Client: This site on a bacterial N-acetyltransferase mixes two bulky tryptophans with polar and charged side chains. How does a binder cover the rings while accommodating their neighbours?

The target is: MTELENEDMIAEYDRIVVRTLEPADLDAMVRIDAKITGRSRRDYFQLKLDEALRDSRVRVSLGAEVDGLLAGFLMGRLWFGEFGVAEPVATLDTIGVDPDRPRCGIGSALMRQFMTNLRGMGVERLQTQAEWNEWGLLHFLESFGFQPRPRLHLETRIDQR

The starting minibinder is: SKVSEPINLKDYDLTDLSDILRLFEELAKFSDDDVEAFFEENGGYIDLAGQKITYEQMVDILENIRAQ

Predicted complex (target, then binder):
Amino acid sequence: MTELENEDMIAEYDRIVVRTLEPADLDAMVRIDAKITGRSRRDYFQLKLDEALRDSRVRVSLGAEVDGLLAGFLMGRLWFGEFGVAEPVATLDTIGVDPDRPRCGIGSALMRQFMTNLRGMGVERLQTQAEWNEWGLLHFLESFGFQPRPRLHLETRIDQR
Amino acid sequence: SKVSEPINLKDYDLTDLSDILRLFEELAKFSDDDVEAFFEENGGYIDLAGQKITYEQMVDILENIRAQ
């Protein structure tokens, strides 16, 4: 591989534009998720998107465009006064990056902008959940300084009969 | 052909995500039988950030790593 060929490849880098999610992003979000999970979860993403856009003053969920097309999304939420805690806490609920766009830094661009926006809102804590078998996600979270919290997550089943 | 280094849990801070992920990478280098023996030597589970992880859970984790 020559230096000339390497320089041509470098000159083809895409620009990532991060912005607030919009209602029109639903179709692209569903397509990206389907590439990742193999499932079409339209009803789920419709509900999440409607919830994320309900209050414009706390819209924290983001989309990433490459070449004018949505290539990734990050959905988060602000929580106020939960569990007797007066300080706001943000959660990262979902992040999805189009697997057909590797090596572009889309996930990092989304997270960096998310954290910048949270900082500007005075939010000091960002939380999320992940399964132990989600290797790629765990590495991504580690790269942004996430650490386990010394806290129990407790669940019980509600009898459906 | 090198033999994988033995794993000593004392070399890891199992409350730190970077160390936990490093442990997963090292365990992924071993066969499932070797990992099972490792768990048996450690009482049947390892404690990761306050959560007891069994051999069966670790096999699932390692399969996802090896598929990368």
């Amino acid at each position: 591989m020559t230096e000339l060929e390497n320089e041509d490849m470098i000159a083809e880098y895409d620009r990532i534009v991060v912005r607030t999610l919009e209602p029109a992003d639903l179709d692209a979000m569903v397509r990206i998720d389907a590439k990742i999970t193999g499932r079409s979860r339209r009803d789920y993403f419709q509900l999440k998107l409607d919830e994320a856009l309900r209050d414009s003053r706390v819209r924290v969920s983001l989309g990433a465009e490459v070449d004018g097309l949505l290539a990734g999304f990050l959905m988060g939420r602000l929580w106020f006064g939960e569990f007797g805690v007066a300080e706001p806490v943000a959660t990262l609920d979902t992040i999805g990056v189009d697997p057909d766009r590797p090596r572009c830094g889309i996930g990092s661009a989304l997270m960096r902008q998310f954290m910048t926006n949270l900082r500007g809102m005075g939010v000091e804590r960002l939380q999320t959940q992940a399964e132990w078998n989600e290797w790629g996600l765990l590495h991504f979270l580690e790269s942004f300084g996430f650490q386990p919290r010394p806290r129990l997550h407790l669940e019980t089943r509600i009898d459906q009969r | 052909s090198k033999v994988s280094e033995p794993i000593n849990l004392k070399d890891y801070d199992l409350t730190d995500l970077s160390d936990i992920l490093r442990l997963f990478e090292e365990l992924a280098k071993f066969s499932d039988d070797d990992v099972e023996a490792f768990f048996e030597e450690n009482g049947g589970y390892i404690d990761l950030a306050g959560q007891k992880i069994t051999y069966e859970q670790m096999v699932d984790i390692l399969e996802n790593i090896r598929a990368q």

Consultant: Binder positions run to 68, so higher numbers are the target's. I20, F24, L48, Q51, I53 and I61 surround W132, while L21, F24, E25, I65 and Q68 meet W135. Hydrogen bonds link D16 and the L17 backbone to Q147, S18 to E142, Q51 to W132, and D60 to N133. However plausible, all structures and binding effects here are computed, not measured.

Client: If the binder carried E25D, I53V and Q68N, would its predicted binding get stronger?

Consultant: No, it is predicted to weaken greatly. The edits shorten side chains that rest on W135 (E25, Q68) and W132 (I53), and the variant cannot be placed reliably. Lost reach may be why, but no single edit can be blamed. The starting design remains the incumbent, the best so far.

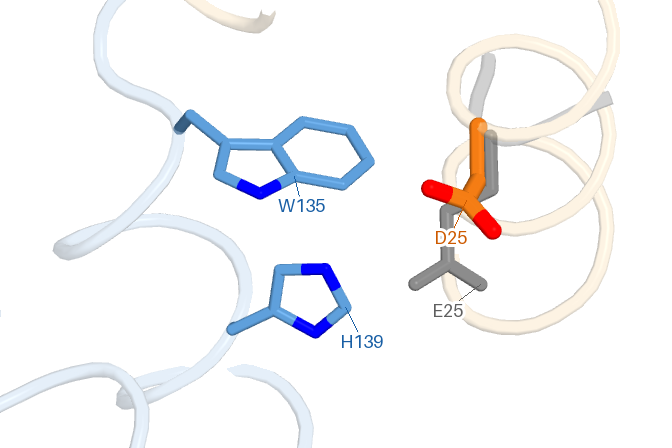
E25D beside target W135 and H139, with the old side chain gray, the new one orange and target residues blue. In every panel, a dashed line is a polar contact in that particular model; the text goes by what most predictions agree on, which may be fewer bonds.

Client: Does combining S18G, D32N and I65V improve binding, or is it a liability?

Consultant: It improves predicted binding. In helix 1, G18 gives up serine's hydrogen bond and only grazes E142 and Q147. The smaller V65 in helix 3 still meets W135, and position 32 has no lasting target contact either way. These contacts don't explain the gain. All three edits enter the incumbent.

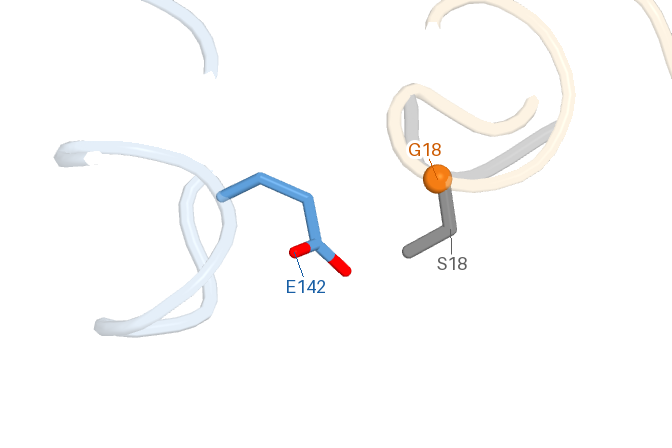
S18G beside target E142.

Client: I'm planning to introduce I7V and Q68H. What happens to binding?

Consultant: Predicted binding increases. Loop position 7 makes no consistent target contact before or after, while the terminal H68 lies against W135 as glutamine does. An imidazole ring may suit the indole better, though I7V could contribute indirectly. Both edits carry forward.

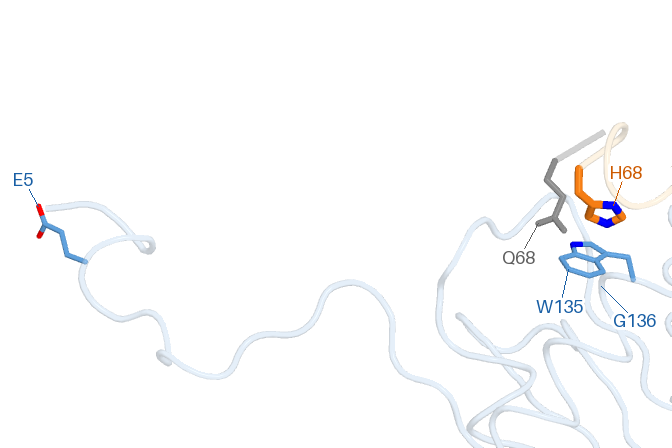
Q68H with target E5, W135 and G136.

Client: Categorise F24L, E25A and N64F together: affinity-enhancing, affinity-reducing, or affinity-neutral.

Consultant: Strongly affinity-reducing, by prediction. In the incumbent, F24 spans both tryptophans, E25 touches W135 and N64 touches N133; the variant has no dependable bound arrangement. Removing the bridging ring could be costly, but so could trimming E25 or putting a bulky group beside N133. The incumbent stays.

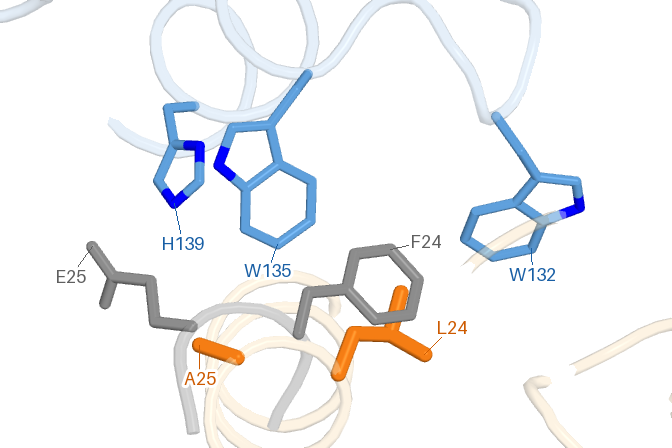
F24L and E25A with target W132, W135 and H139.

Client: Does the set F24Q, E25R and I53L favour binding or disfavour it?

Consultant: It heavily disfavours modelled binding. Q24 only skims the two tryptophans that phenylalanine presses against. R25 keeps the contact with W135, L53 keeps that with W132, and H68 gains one with G136. I suspect a flexible amide replaces the broad ring poorly, although that edit isn't isolated. None is kept.

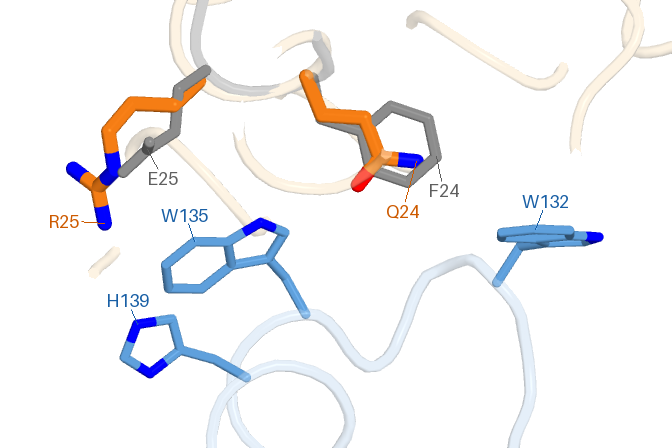
F24Q and E25R with target W132, W135 and H139.

Client: Estimate whether L21M with E25P improves, impairs, or maintains binding.

Consultant: It is expected to impair it severely. Like leucine, M21 reaches W135, L138, H139 and E142; P25 still meets W135, and L17 adds P148. The contacts offer no explanation. Proline lacks a backbone NH and may disturb helix 1, while methionine is more flexible than leucine. The incumbent stands.

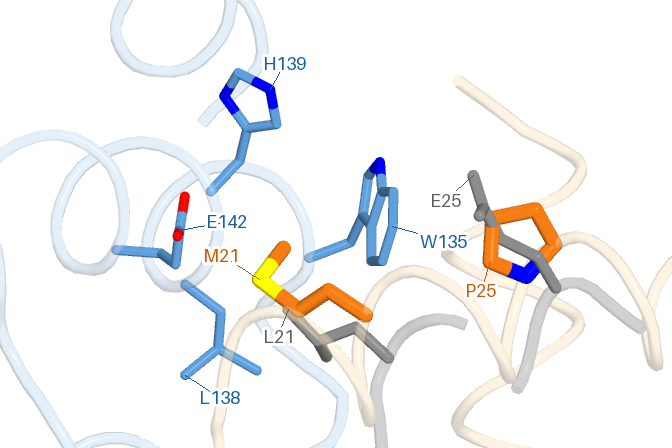
L21M and E25P with target W135, L138, H139 and E142.

Client: If the binder carried I20V, I53L and D60G, would it be expected to bind more strongly?

Consultant: No, predicted binding would be far weaker. V20 stays on W132, but L53 hardly reaches it, and Q51 loses its hydrogen bond there. G60 gives up aspartate's bond and packing with N133, which I61 also leaves. A new hydrogen bond from E25 to H139 apparently cannot offset this loosening. The edits are dropped.

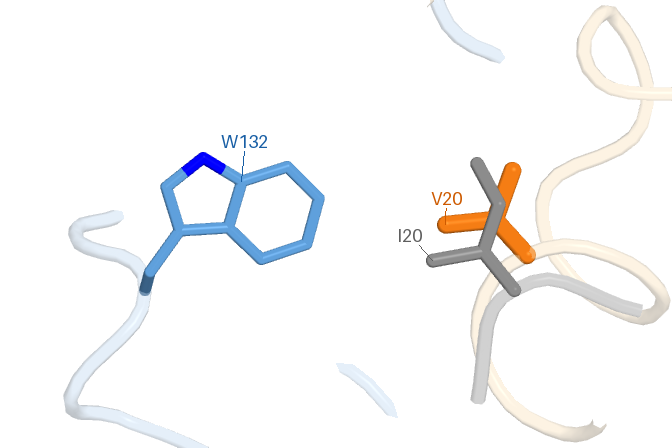
I20V beside target W132.

Client: Is Q51N with N64M an improvement or a liability?

Consultant: A predicted liability. The shorter N51 in strand 2 touches W132 but no longer hydrogen-bonds to it. M64 remains against N133, yet D60 loses both its bond and its packing there. Either polar loss could account for the decline, and the incumbent is unchanged.

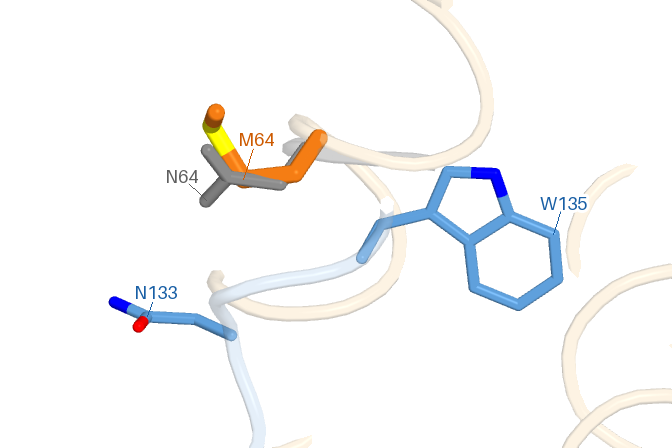
N64M with target N133 and W135.

Client: Suppose I introduce L21K alone. What happens to binding?

Consultant: Computed binding decreases sharply. K21 gains a hydrogen bond to H139 and a salt bridge with E142, but loses leucine's contact with L138. The new pairings probably cannot repay the cost of stripping water from a charge and giving up nonpolar packing. L21 stays.

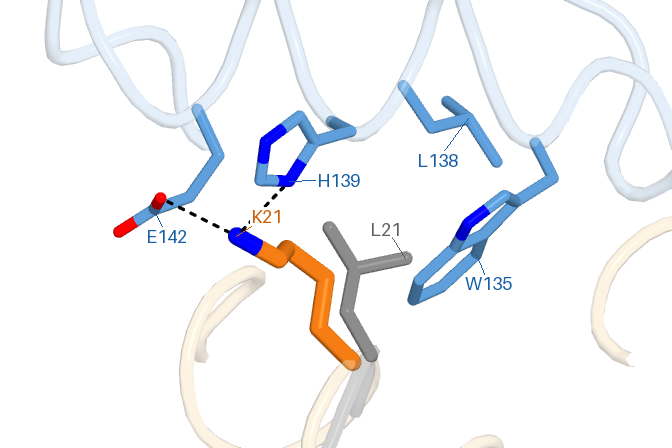
L21K with target W135, L138, H139 and E142.

Client: How would you categorise G18K with I53L: affinity-enhancing, affinity-reducing, or affinity-neutral?

Consultant: Affinity-reducing, as modelled. K18 lies against E142, which glycine scarcely reaches, and L53 meets W132 as isoleucine does. The contacts leave the cause unclear, but placing lysine near a glutamate evidently guarantees nothing. Neither edit is retained.

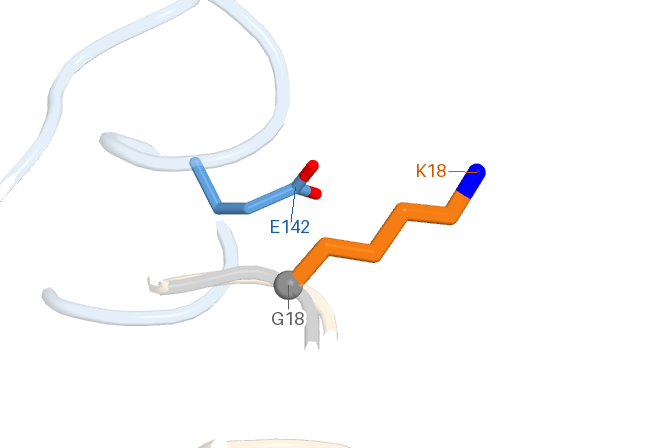
G18K beside target E142, with the old binder overlaid on the new pose.

Client: Does Q51D favour binding or disfavour it?

Consultant: It favours predicted binding. D51 keeps the hydrogen bond to W132 while shedding glutamine's packing against it. A carboxylate may be a stronger acceptor for the indole NH, which would also fit the similarly sized but neutral N51 lacking that bond. Q51D joins the incumbent.

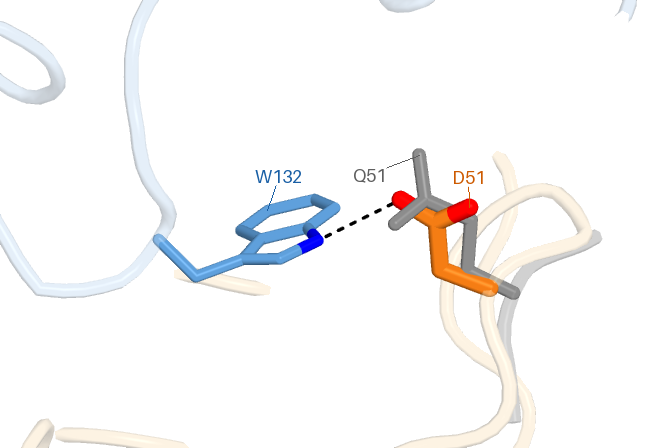
Q51D beside target W132.

Client: Estimate whether L21I with F24P improves, impairs, or maintains binding.

Consultant: It likely impairs it, by a large predicted margin. I21 retains leucine's partners, but P24 touches only W135, leaving W132. D60 loses its bond to N133, and I61 its contact there. E25 gains hydrogen bonds to W135 and H139, and D51 now leans on W132. Losing the ring and putting proline inside helix 1 plausibly outweigh those gains. The incumbent holds.

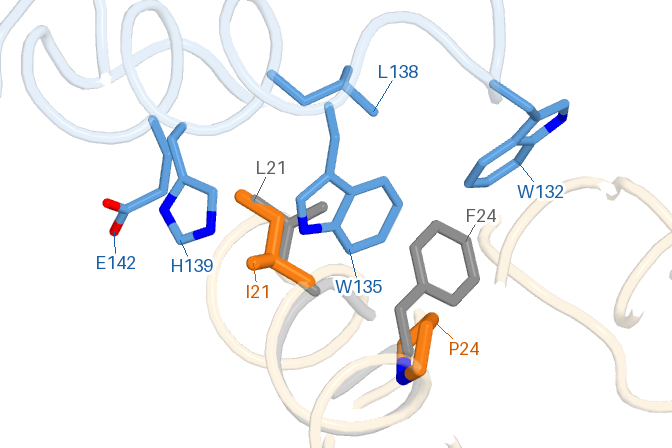
L21I and F24P with target W132, W135, L138, H139 and E142.

Client: With D16N and L21I, would modelled binding get stronger?

Consultant: No, it is predicted to weaken instead. In the loop before helix 1, N16 loses aspartate's hydrogen bond and just brushes Q147. I21, branched nearer the backbone than leucine, misses L138 here. This variant alone cannot separate the two effects, and it is set aside.

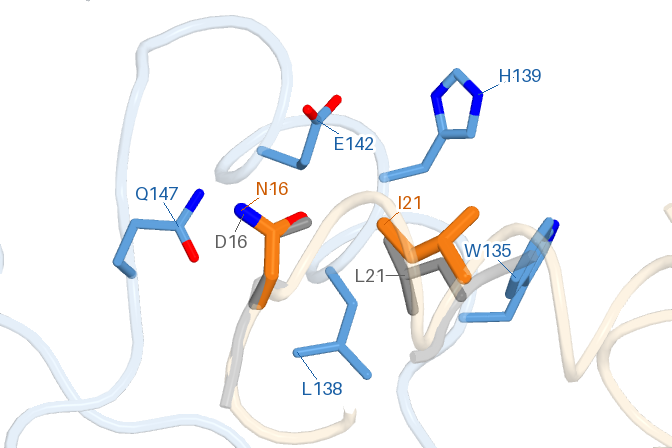
L21I and D16N with target W135, L138, H139, E142 and Q147.

Client: Does L17F with L48D improve binding, or is it a liability?

Consultant: It's a serious predicted liability. In the incumbent, L17 sits against E142 and L48, in strand 1, against W132; the variant's placement is too uncertain to describe. Phenylalanine may crowd its surroundings, or aspartate may bring charge into the nonpolar cluster around W132. Both leucines stay.

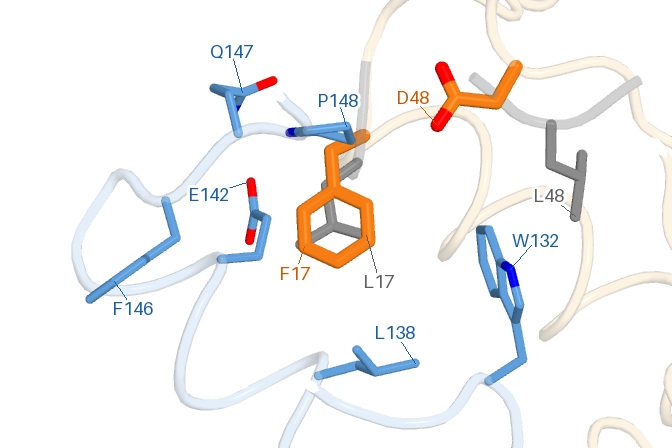
L17F and L48D with target W132, L138, E142, F146, Q147 and P148.

Client: I'm planning D16N by itself. What happens to binding?

Consultant: Predicted binding stays about the same. The hydrogen bond to Q147 again dwindles to a glancing contact, so it seems dispensable. That points to L21I as the likelier cause of the decline when the two are paired. The incumbent keeps D16.

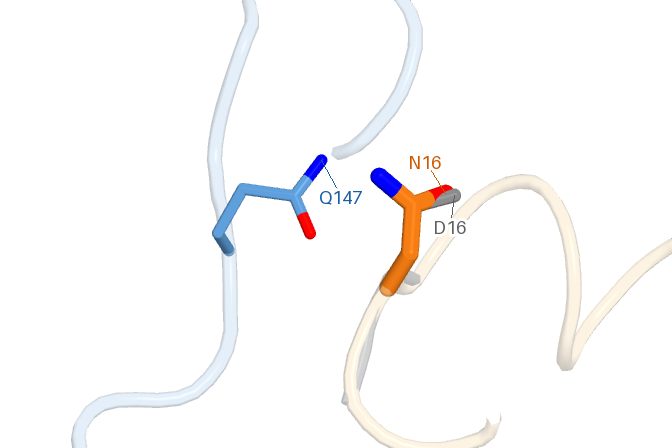
D16N beside target Q147.

Client: Categorise L17H: affinity-enhancing, affinity-reducing, or affinity-neutral.

Consultant: Predicted to be strongly affinity-reducing. H17 keeps the E142 contact and the backbone bond to Q147, adds hydrogen bonds to the backbones of L138 and F146, and presses against L138, L141 and Q147. Those additions don't explain the drop; burying a polar ring may cost more than they return. L17 remains.

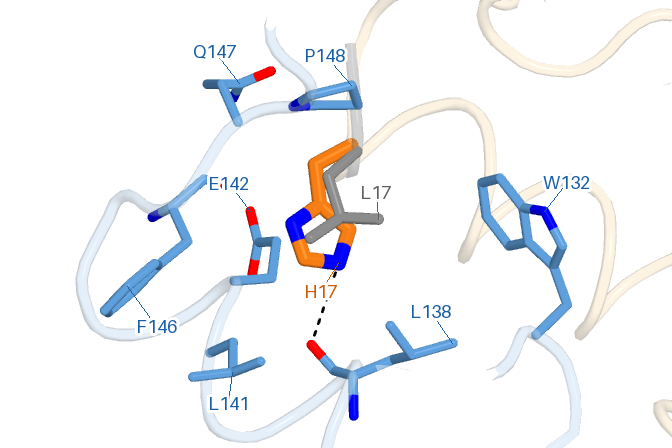
L17H with target W132, L138, L141, E142, F146, Q147 and P148.

Client: Which design comes out best overall?

Consultant: The one carrying I7V, S18G, D32N, Q51D, I65V and Q68H. It is predicted to be far better than the start, with a confidently modelled interface.

Its sequence is: SKVSEPVNLKDYDLTDLGDILRLFEELAKFSNDDVEAFFEENGGYIDLAGDKITYEQMVDILENVRAH

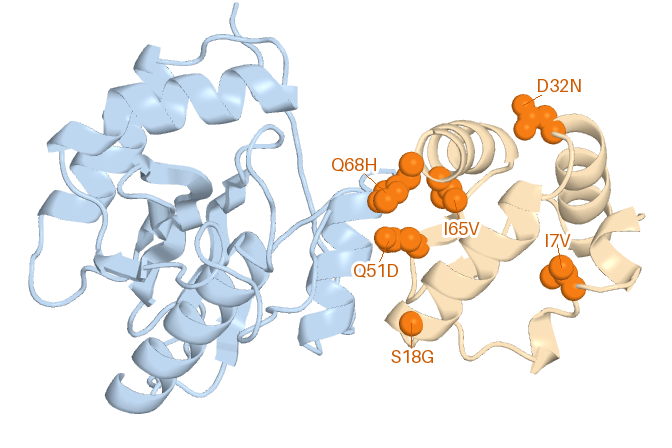
The whole final complex, target pale blue and binder pale orange, with side chains that differ from the start as orange spheres.

Client: So what does this target want from a binder?

Consultant: The predictions favour a largely nonpolar cradle for its tryptophans: aromatic F24 spanning both, I20, L48, I53 and I61 around W132, and L21 and V65 on W135, joined by E25 and H68. They prefer leucine at 17 and at 21, where it also reaches L138. Among polar contacts, they favour aspartate at 51 bonding to W132, and probably D60 bonding to N133, while D16's bond matters little.

They argue against lysine at 21 and histidine at 17, even though both add hydrogen bonds. Less certainly, because the edits come in groups, they also advise against removing the ring at 24, putting proline in helix 1, placing charge at 48, or trimming several side chains around the tryptophans at once.